A nanobody against Vibrio cystathionine beta-lyase

The starting design was a nanobody of 118 residues, set against a largely helical surface of cystathionine beta-lyase from Vibrio. The target sequence may represent only one domain of the protein.

Target sequence: MGRNWIFAEQKGREMRLDAEANAFKDSAPVAVTPPFFSHDATLQSYFNKGWKSVSLCEIRLHIGLTHIDEEQDLLSKIRRFRECLSQSLR

Starting nanobody: QVQLVETGGGLVQPGGSLKLSCAASGSISSFDFTGWYRQAPGKQRELVATMDFRGNTASEDSVKGRFTISRDNAKNTVYLQMNSLKPEDTAVYYCNALNIRDGLSDYWGQGTQVTVSS

Folding the sequences together gives this model.
Amino acid sequence: MGRNWIFAEQKGREMRLDAEANAFKDSAPVAVTPPFFSHDATLQSYFNKGWKSVSLCEIRLHIGLTHIDEEQDLLSKIRRFRECLSQSLR
Amino acid sequence: QVQLVETGGGLVQPGGSLKLSCAASGSISSFDFTGWYRQAPGKQRELVATMDFRGNTASEDSVKGRFTISRDNAKNTVYLQMNSLKPEDTAVYYCNALNIRDGLSDYWGQGTQVTVSS
Repeated sequence: MGRNWIFAEQKGREMRLDAEANAFKDSAPVAVTPPFFSHDATLQSYFNKGWKSVSLCEIRLHIGLTHIDEEQDLLSKIRRFRECLSQSLR
Repeated sequence: QVQLVETGGGLVQPGGSLKLSCAASGSISSFDFTGWYRQAPGKQRELVATMDFRGNTASEDSVKGRFTISRDNAKNTVYLQMNSLKPEDTAVYYCNALNIRDGLSDYWGQGTQVTVSS
């Protein structure tokens, strides 16, 4: 039954990125504690793993994509993403 | 996993034109960025032109007005039309596809040599 565990982990990552994007837009803090997902303790554990696994670089990239503005900004955005990816790969 | 293959490089005289093709083994229309980079001997790889998933494009100042990026989604192919070529454009040109929204994926081709010389 690894598919349920994979799904829960992926949901954890997705919800973390959504929370960070909303917090950025609203200038609000992101809760440290992962939210409730499942009554199944194993599924909740995989969800929590996903939530905690999101890196700062991934958060910055996600926020940058959800706030892509004008065409003239495109070169600057991709360069910043490249810089972040280079540091993350280390 | 997506594979990228560049074709269309070669030797051309100054003022000439070339059109590079980057064939992808899968759909590239959903990728957040596709683009062309180049690397001349002894220099760092630099961005030349890019296209986002909405179809917006941008080009580096040194090639603006001379190079045009385009995409054919039905063929899973990205193009770089290079006009008014100069010796300074001599480099290995690399295709890149970057996806962030559907999971972090950063694919590069093997490159194609472009040489502008009389």

All structures and outcomes here were predicted from a structural model, and although plausible, they have not been tested experimentally. Residues are numbered sequentially along each chain, without an antibody numbering scheme.

Much of the starting interface was hydrophobic. The binder's Phe33, in CDR1, lay against target Leu65, Leu74, Ile78 and Phe81. Framework Leu47 and the CDR2 residues Thr50 and Ala58 covered target Leu74 and Leu75, while CDR3 reached target Leu61, Leu65, Phe81 and Leu85. Target Arg82 formed hydrogen bonds with the binder's Tyr37 and Asn96 and a salt bridge with its Asp106. This design served as the current lead until a variant outranked it.

The first variant changed aspartate 102 to serine, at a CDR3 position with no steady target contact. Its rank was essentially unchanged. Serine only grazed target Gln10, so the exchange apparently cost little and added little.

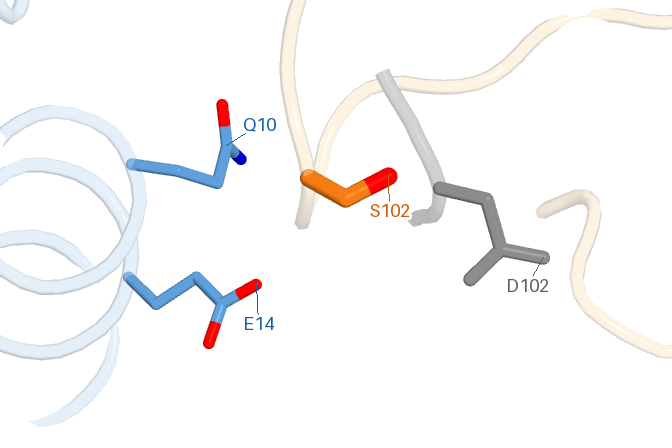
Aspartate 102 to serine near target Gln10 and Glu14, with the old side chain in gray, the new one in orange and target residues in blue. The close-ups each come from a single predicted structure, whose polar contacts are dashed; a bond that most other predictions lack is treated as absent in the text.

In CDR2, where the original side chain just brushed target Leu74, the substitution was threonine 57 to proline. The variant ranked level with the current lead. Proline stayed equally peripheral. Binder Asp52 gained contact with target Leu74 while binder Leu47 lost target Leu75, changes that may have offset each other.

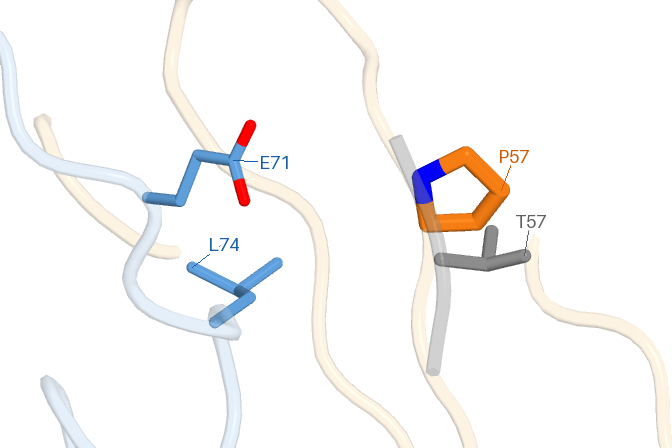
Threonine 57 to proline, with target Glu71 and Leu74.

Serine 59 to asparagine altered another CDR2 residue, one at the fringe of target Leu75. The ranking hardly moved. Asparagine made the same faint contact, as might be expected when one small polar residue replaces another at the edge of an interface.

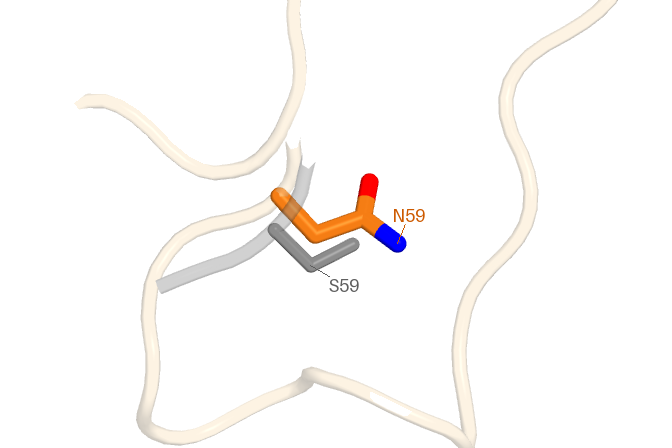
Serine 59 to asparagine, with no target residue near enough to be drawn.

Aspartate 106 to tryptophan replaced the CDR3 residue that formed the salt bridge with target Arg82. This variant ranked lower. It could not be placed on the target with confidence, so its contacts are unknown. Losing the negative charge beside the arginine is a likely cause, and the large ring may also have been hard to accommodate.

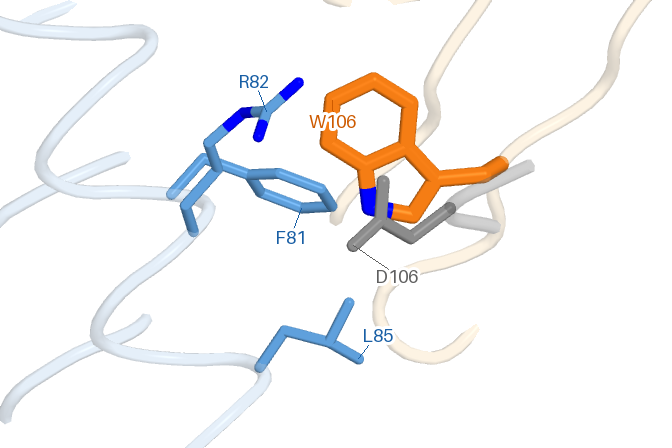
Aspartate 106 to tryptophan, with target Phe81, Arg82 and Leu85.

Asparagine 56, in CDR2, made only glancing contact with target Leu74. Changing asparagine 56 to histidine left the rank about where it had been. Histidine engaged the leucine no more closely, and binder Leu47 slipped away from target Leu75 without evident cost.

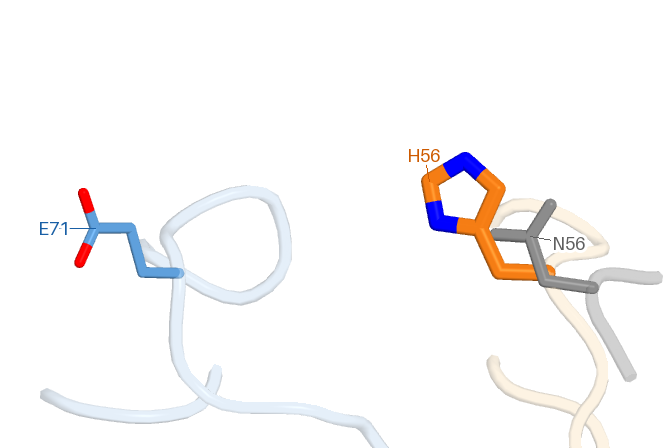
Asparagine 56 to histidine, with target Glu71.

Alanine 58 to glycine removed a CDR2 methyl group that rested against target Leu74 and Leu75. The result was comparable to the current lead. Glycine largely let go of both leucines, and binder Asp32 lost target Leu65. However, binder Phe33 reached target Leu61, and binder Leu47 gained contact with target Ile78 and a backbone hydrogen bond to target Arg79. A small shift in pose may have made up for the missing methyl.

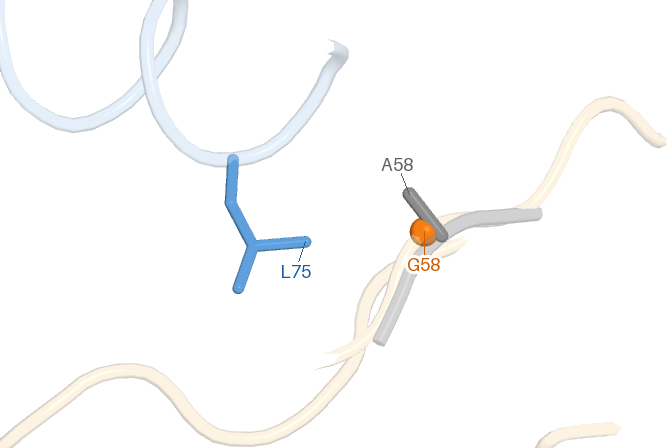
Alanine 58 to glycine beside target Leu75, with the old binder superimposed on the new pose.

Aspartate 106 to tyrosine again replaced the salt-bridge partner of target Arg82. The variant ranked below the current lead and had no reliably predicted position on the target. Both aromatic replacements had now fared poorly, suggesting that this site needed the carboxylate, a compact side chain, or both.

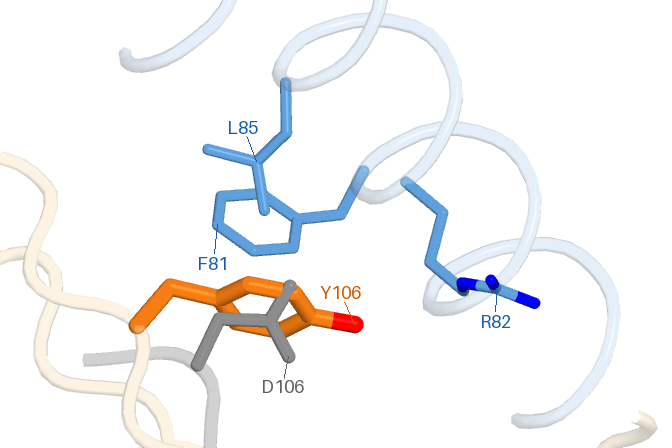
Aspartate 106 to tyrosine, with target Phe81, Arg82 and Leu85.

Leucine 98 to glutamate put a charge where CDR3 had leaned on target Leu85. It ranked neither higher nor lower to any clear degree. Glutamate lay against target Phe81 and formed its own salt bridge with target Arg82. Among other shifts, binder Arg54 gained a hydrogen bond to the backbone of target Leu65, while binder Leu47 lost target Leu75 and binder Ile100 lost target Phe81. The polar gains seem to have roughly balanced the hydrophobic losses.

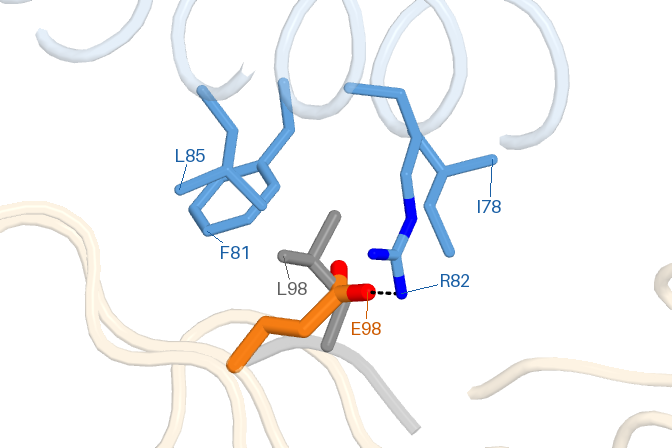
Leucine 98 to glutamate, with target Ile78, Phe81, Arg82 and Leu85.

Threonine 57 to aspartate returned to the CDR2 position that skimmed target Leu74. The rank held steady. Aspartate remained just as marginal, probably leaving its charge exposed to solvent.

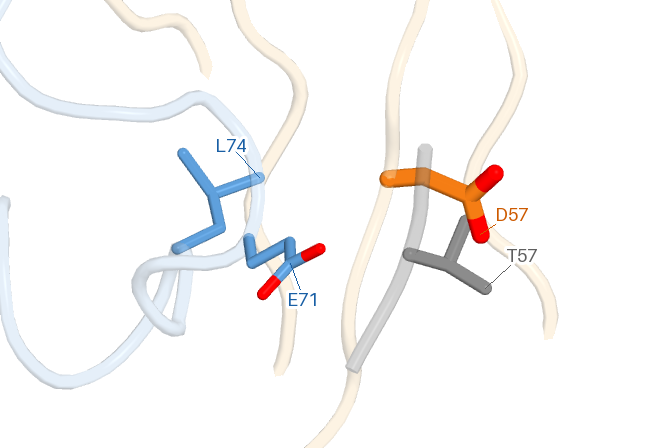
Threonine 57 to aspartate, with target Glu71 and Leu74.

One variant combined asparagine 56 to phenylalanine with arginine 101 to proline. The asparagine had lightly touched target Leu74, and the arginine, in CDR3, had lain against target Leu65. The pair ranked lower, and the modelled complex was too uncertain to interpret. Proline may have distorted CDR3, or phenylalanine may have fitted poorly in CDR2, but the two effects could not be separated.

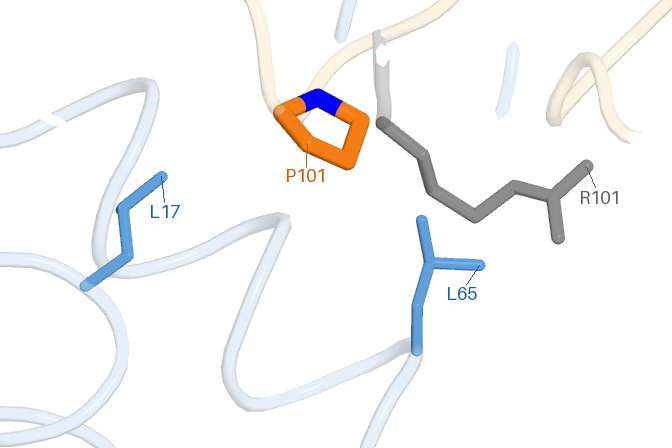
Arginine 101 to proline, one of the paired substitutions, with target Leu17 and Leu65.

Another pair joined phenylalanine 33 to valine with arginine 101 to leucine. The CDR1 phenylalanine had contacted target Leu65, Leu74, Ile78 and Phe81, and the arginine had shared Leu65 with it. This variant ranked higher and became the current lead. Valine kept target Leu65 and Ile78, while leucine hovered near target Arg13, Glu14, Leu17 and His62. Binder Leu47, Asp52 and Arg54 gained contacts with target Ile78, Leu74 and His67 respectively, although a few contacts elsewhere were lost. A smaller residue at 33 may have let the binder settle differently, and leucine may have suited the vicinity of target Arg13 better than another positive charge. Neither substitution was tested alone, so the credit belongs to the pair.

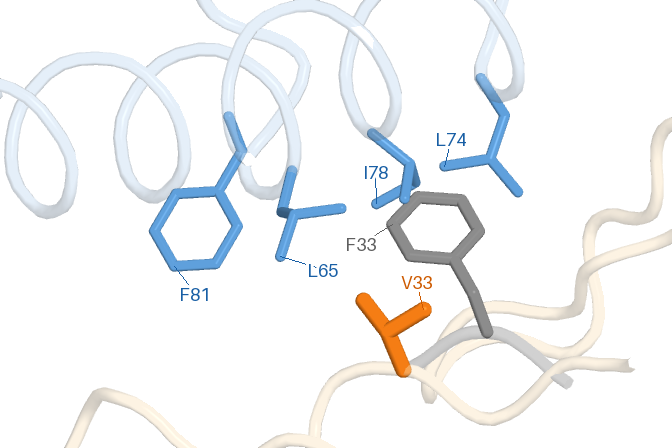
Phenylalanine 33 to valine, one of the paired substitutions, with target Leu65, Leu74, Ile78 and Phe81.

In this new background, aspartate 52 to threonine changed a CDR2 residue lying against target Leu74. The rank rose, and the variant took over as the current lead. Threonine kept that contact, plausibly because an uncharged side chain with a methyl group sits more comfortably on leucine than a carboxylate does. The loop's contacts also shifted: binder Asn56 met target Ile68 and binder Ala58 met target Glu71 and Leu74, while CDR2 gave up contacts with target Leu65 and His67.

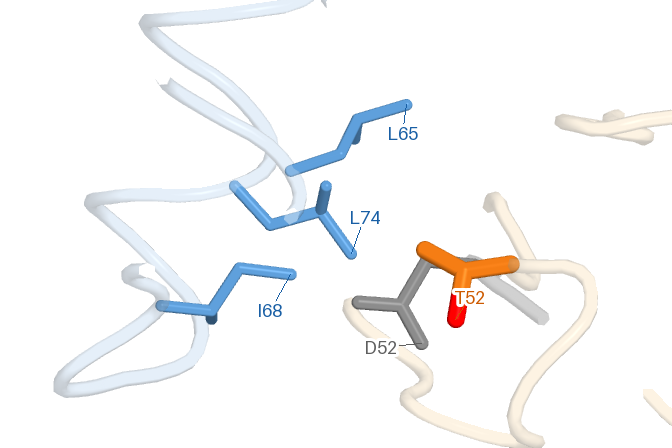
Aspartate 52 to threonine, with target Leu65, Ile68 and Leu74.

Threonine 50 to tyrosine enlarged another CDR2 residue in contact with target Leu74. It ranked lower than the current lead. The ring spread across target Leu74, Leu75 and Ile78, but binder Val33 and Leu47 both lost Ile78, and binder Tyr37 lost its hydrogen bond to target Arg82. The tyrosine apparently made its contacts by displacing its neighbors.

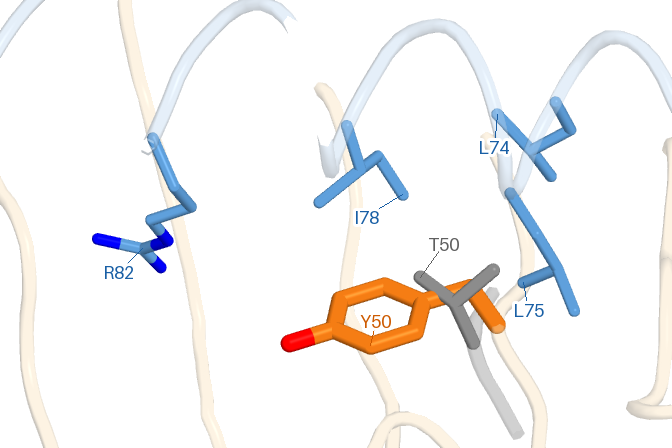
Threonine 50 to tyrosine, with target Leu74, Leu75, Ile78 and Arg82.

Threonine 57 to tyrosine placed a ring at the position that now grazed target Glu71 and Leu74. There was no appreciable change in rank. Tyrosine made the same slight contacts. With proline, aspartate and tyrosine all tolerated, this side chain probably pointed mostly away from the target.

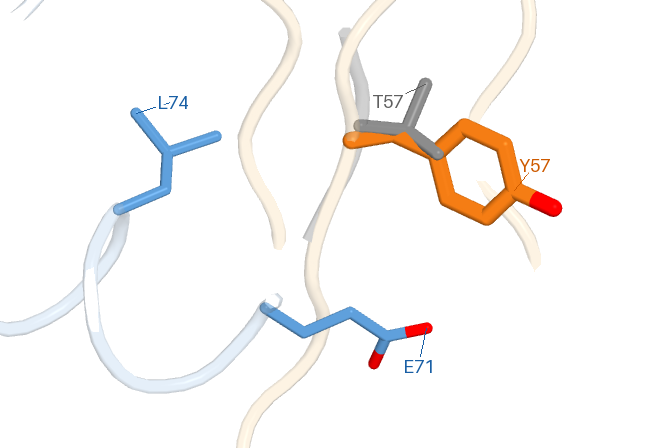
Threonine 57 to tyrosine, with target Glu71 and Leu74.

Its neighbor lay directly against target Glu71, Leu74 and Leu75, and here the substitution was alanine 58 to tyrosine. The variant ranked far lower. Tyrosine retained those partners and added target Ile68, but binder Val33, Thr52 and Asn56 lost their contacts with target Ile78, Leu74 and Ile68 respectively. Since glycine had been tolerated earlier, the likely problem was bulk, with the ring wedging the surfaces apart.

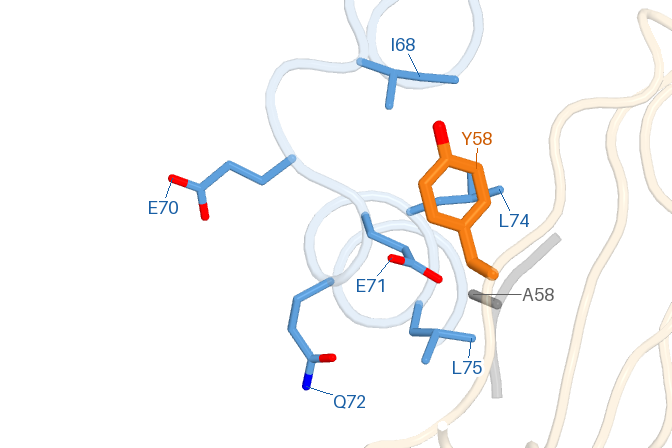
Alanine 58 to tyrosine, with target Ile68, Glu70, Glu71, Gln72, Leu74 and Leu75.

Glycine 103 to glutamate added a side chain where CDR3 passed lightly by target Arg13. This ranked higher and was carried forward as the current lead. Glutamate itself still made only slight contact with the arginine, but binder Asp102 now lay against target Gln10 and Glu14. The substitution may have steadied the loop or provided a loose electrostatic attraction, though no salt bridge appeared to explain the gain directly.

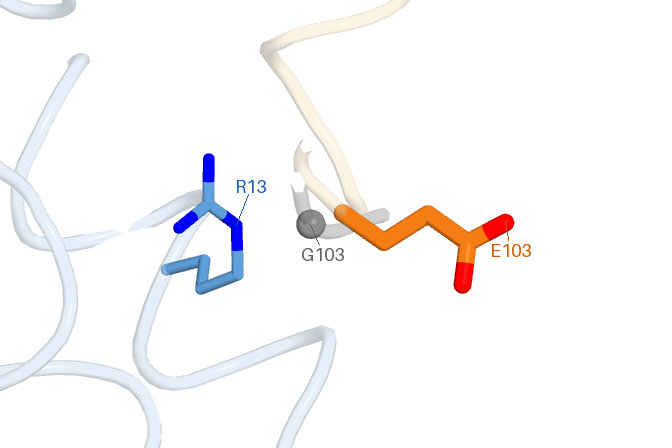
Glycine 103 to glutamate, with target Arg13.

Aspartate 102 to glycine removed the side chain that now touched target Gln10 and Glu14, close to the latter's negative charge. The variant ranked on a par with the current lead. Glycine only skimmed target Gln10, Arg13 and Glu14, so any relief from repulsion was perhaps cancelled by lost contact.

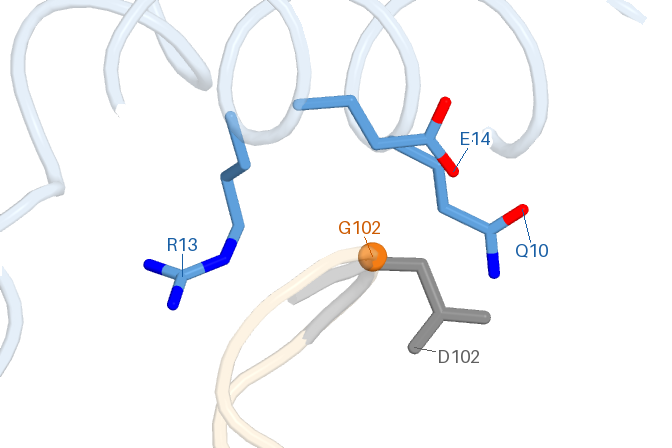
Aspartate 102 to glycine, with target Gln10, Arg13 and Glu14.

Alanine 58 to leucine was then combined with glutamate 103 to tryptophan. The alanine had rested on target Glu71, Leu74 and Leu75, and the glutamate had been loosely beside target Arg13. Together they ranked much lower. Leucine kept both target leucines and tryptophan reached target Ile6 and Gln10. However, binder Lys64 lost a salt bridge with target Glu71, binder Val33 lost target Ile78, and binder Ile100 lost target Glu58. Crowding at binder position 58 would fit the tyrosine result, but replacing the favorable glutamate could also have contributed.

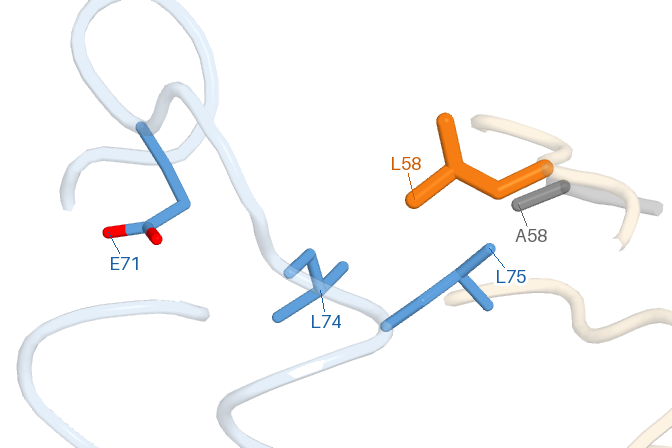
Alanine 58 to leucine, one of the paired substitutions, with target Glu71, Leu74 and Leu75.

Aspartate 102 to tyrosine offered a neutral ring in place of the carboxylate that lay against target Gln10 and Glu14. The variant ranked higher and became the current lead. Tyrosine kept both contacts without putting a negative charge beside the glutamate. Serine, in the starting background, and glycine had also removed that charge without benefit, so the gain probably required a side chain large enough to maintain contact as well.

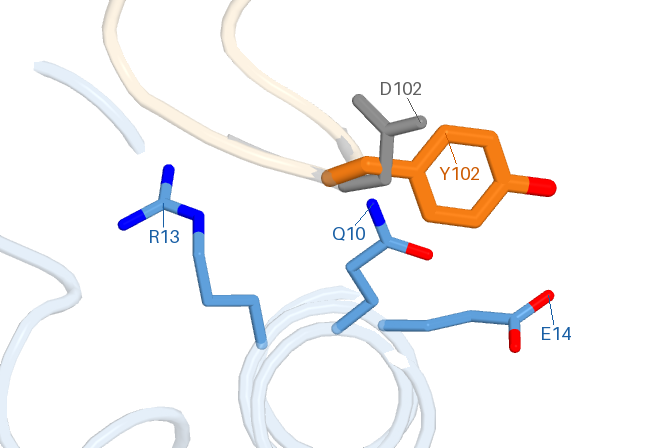
Aspartate 102 to tyrosine, with target Gln10, Arg13 and Glu14.

This variant was the best design overall. It ranked far higher than the starting nanobody, and its interface was predicted with confidence. It carried phenylalanine 33 to valine, aspartate 52 to threonine, arginine 101 to leucine, aspartate 102 to tyrosine and glycine 103 to glutamate.

Final nanobody: QVQLVETGGGLVQPGGSLKLSCAASGSISSFDVTGWYRQAPGKQRELVATMTFRGNTASEDSVKGRFTISRDNAKNTVYLQMNSLKPEDTAVYYCNALNILYELSDYWGQGTQVTVSS

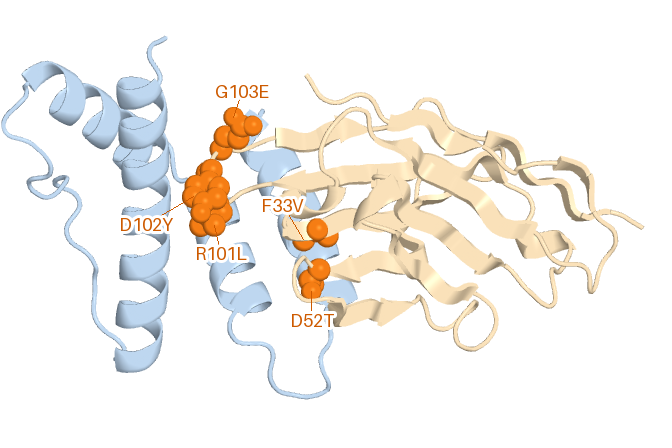
The whole final complex, with the target in pale blue, the binder in pale orange and the side chains that differ from the start as orange spheres.

Against this target, the predictions favor a close fit of modest side chains over the hydrophobic surface formed by Leu65, Leu74, Leu75 and Ile78. Binder Val33, Leu47, Thr50, Thr52 and Ala58 supplied that fit, with an uncharged residue preferred at 52 and a small one at 58. They also favor keeping binder Tyr37, Asn96 and especially the acidic Asp106 around target Arg82.

In CDR3, the favored arrangement had hydrophobic Leu98 and Ile100 on target Phe81, with Ile100 also covering target Glu58, Leu61 and His62 and making a backbone hydrogen bond to target Arg13. Binder Leu101 and a large neutral residue at 102 lay against target Glu14, with an acidic residue at 103 near target Arg13. Binder positions 57 and 59 offered little to gain with the residues tried. The predictions argue against bulky side chains at binder positions 50 and 58 and aromatic replacements at 106. At 50 and 58, a larger residue touched more of the target itself but cost its neighbors their contacts.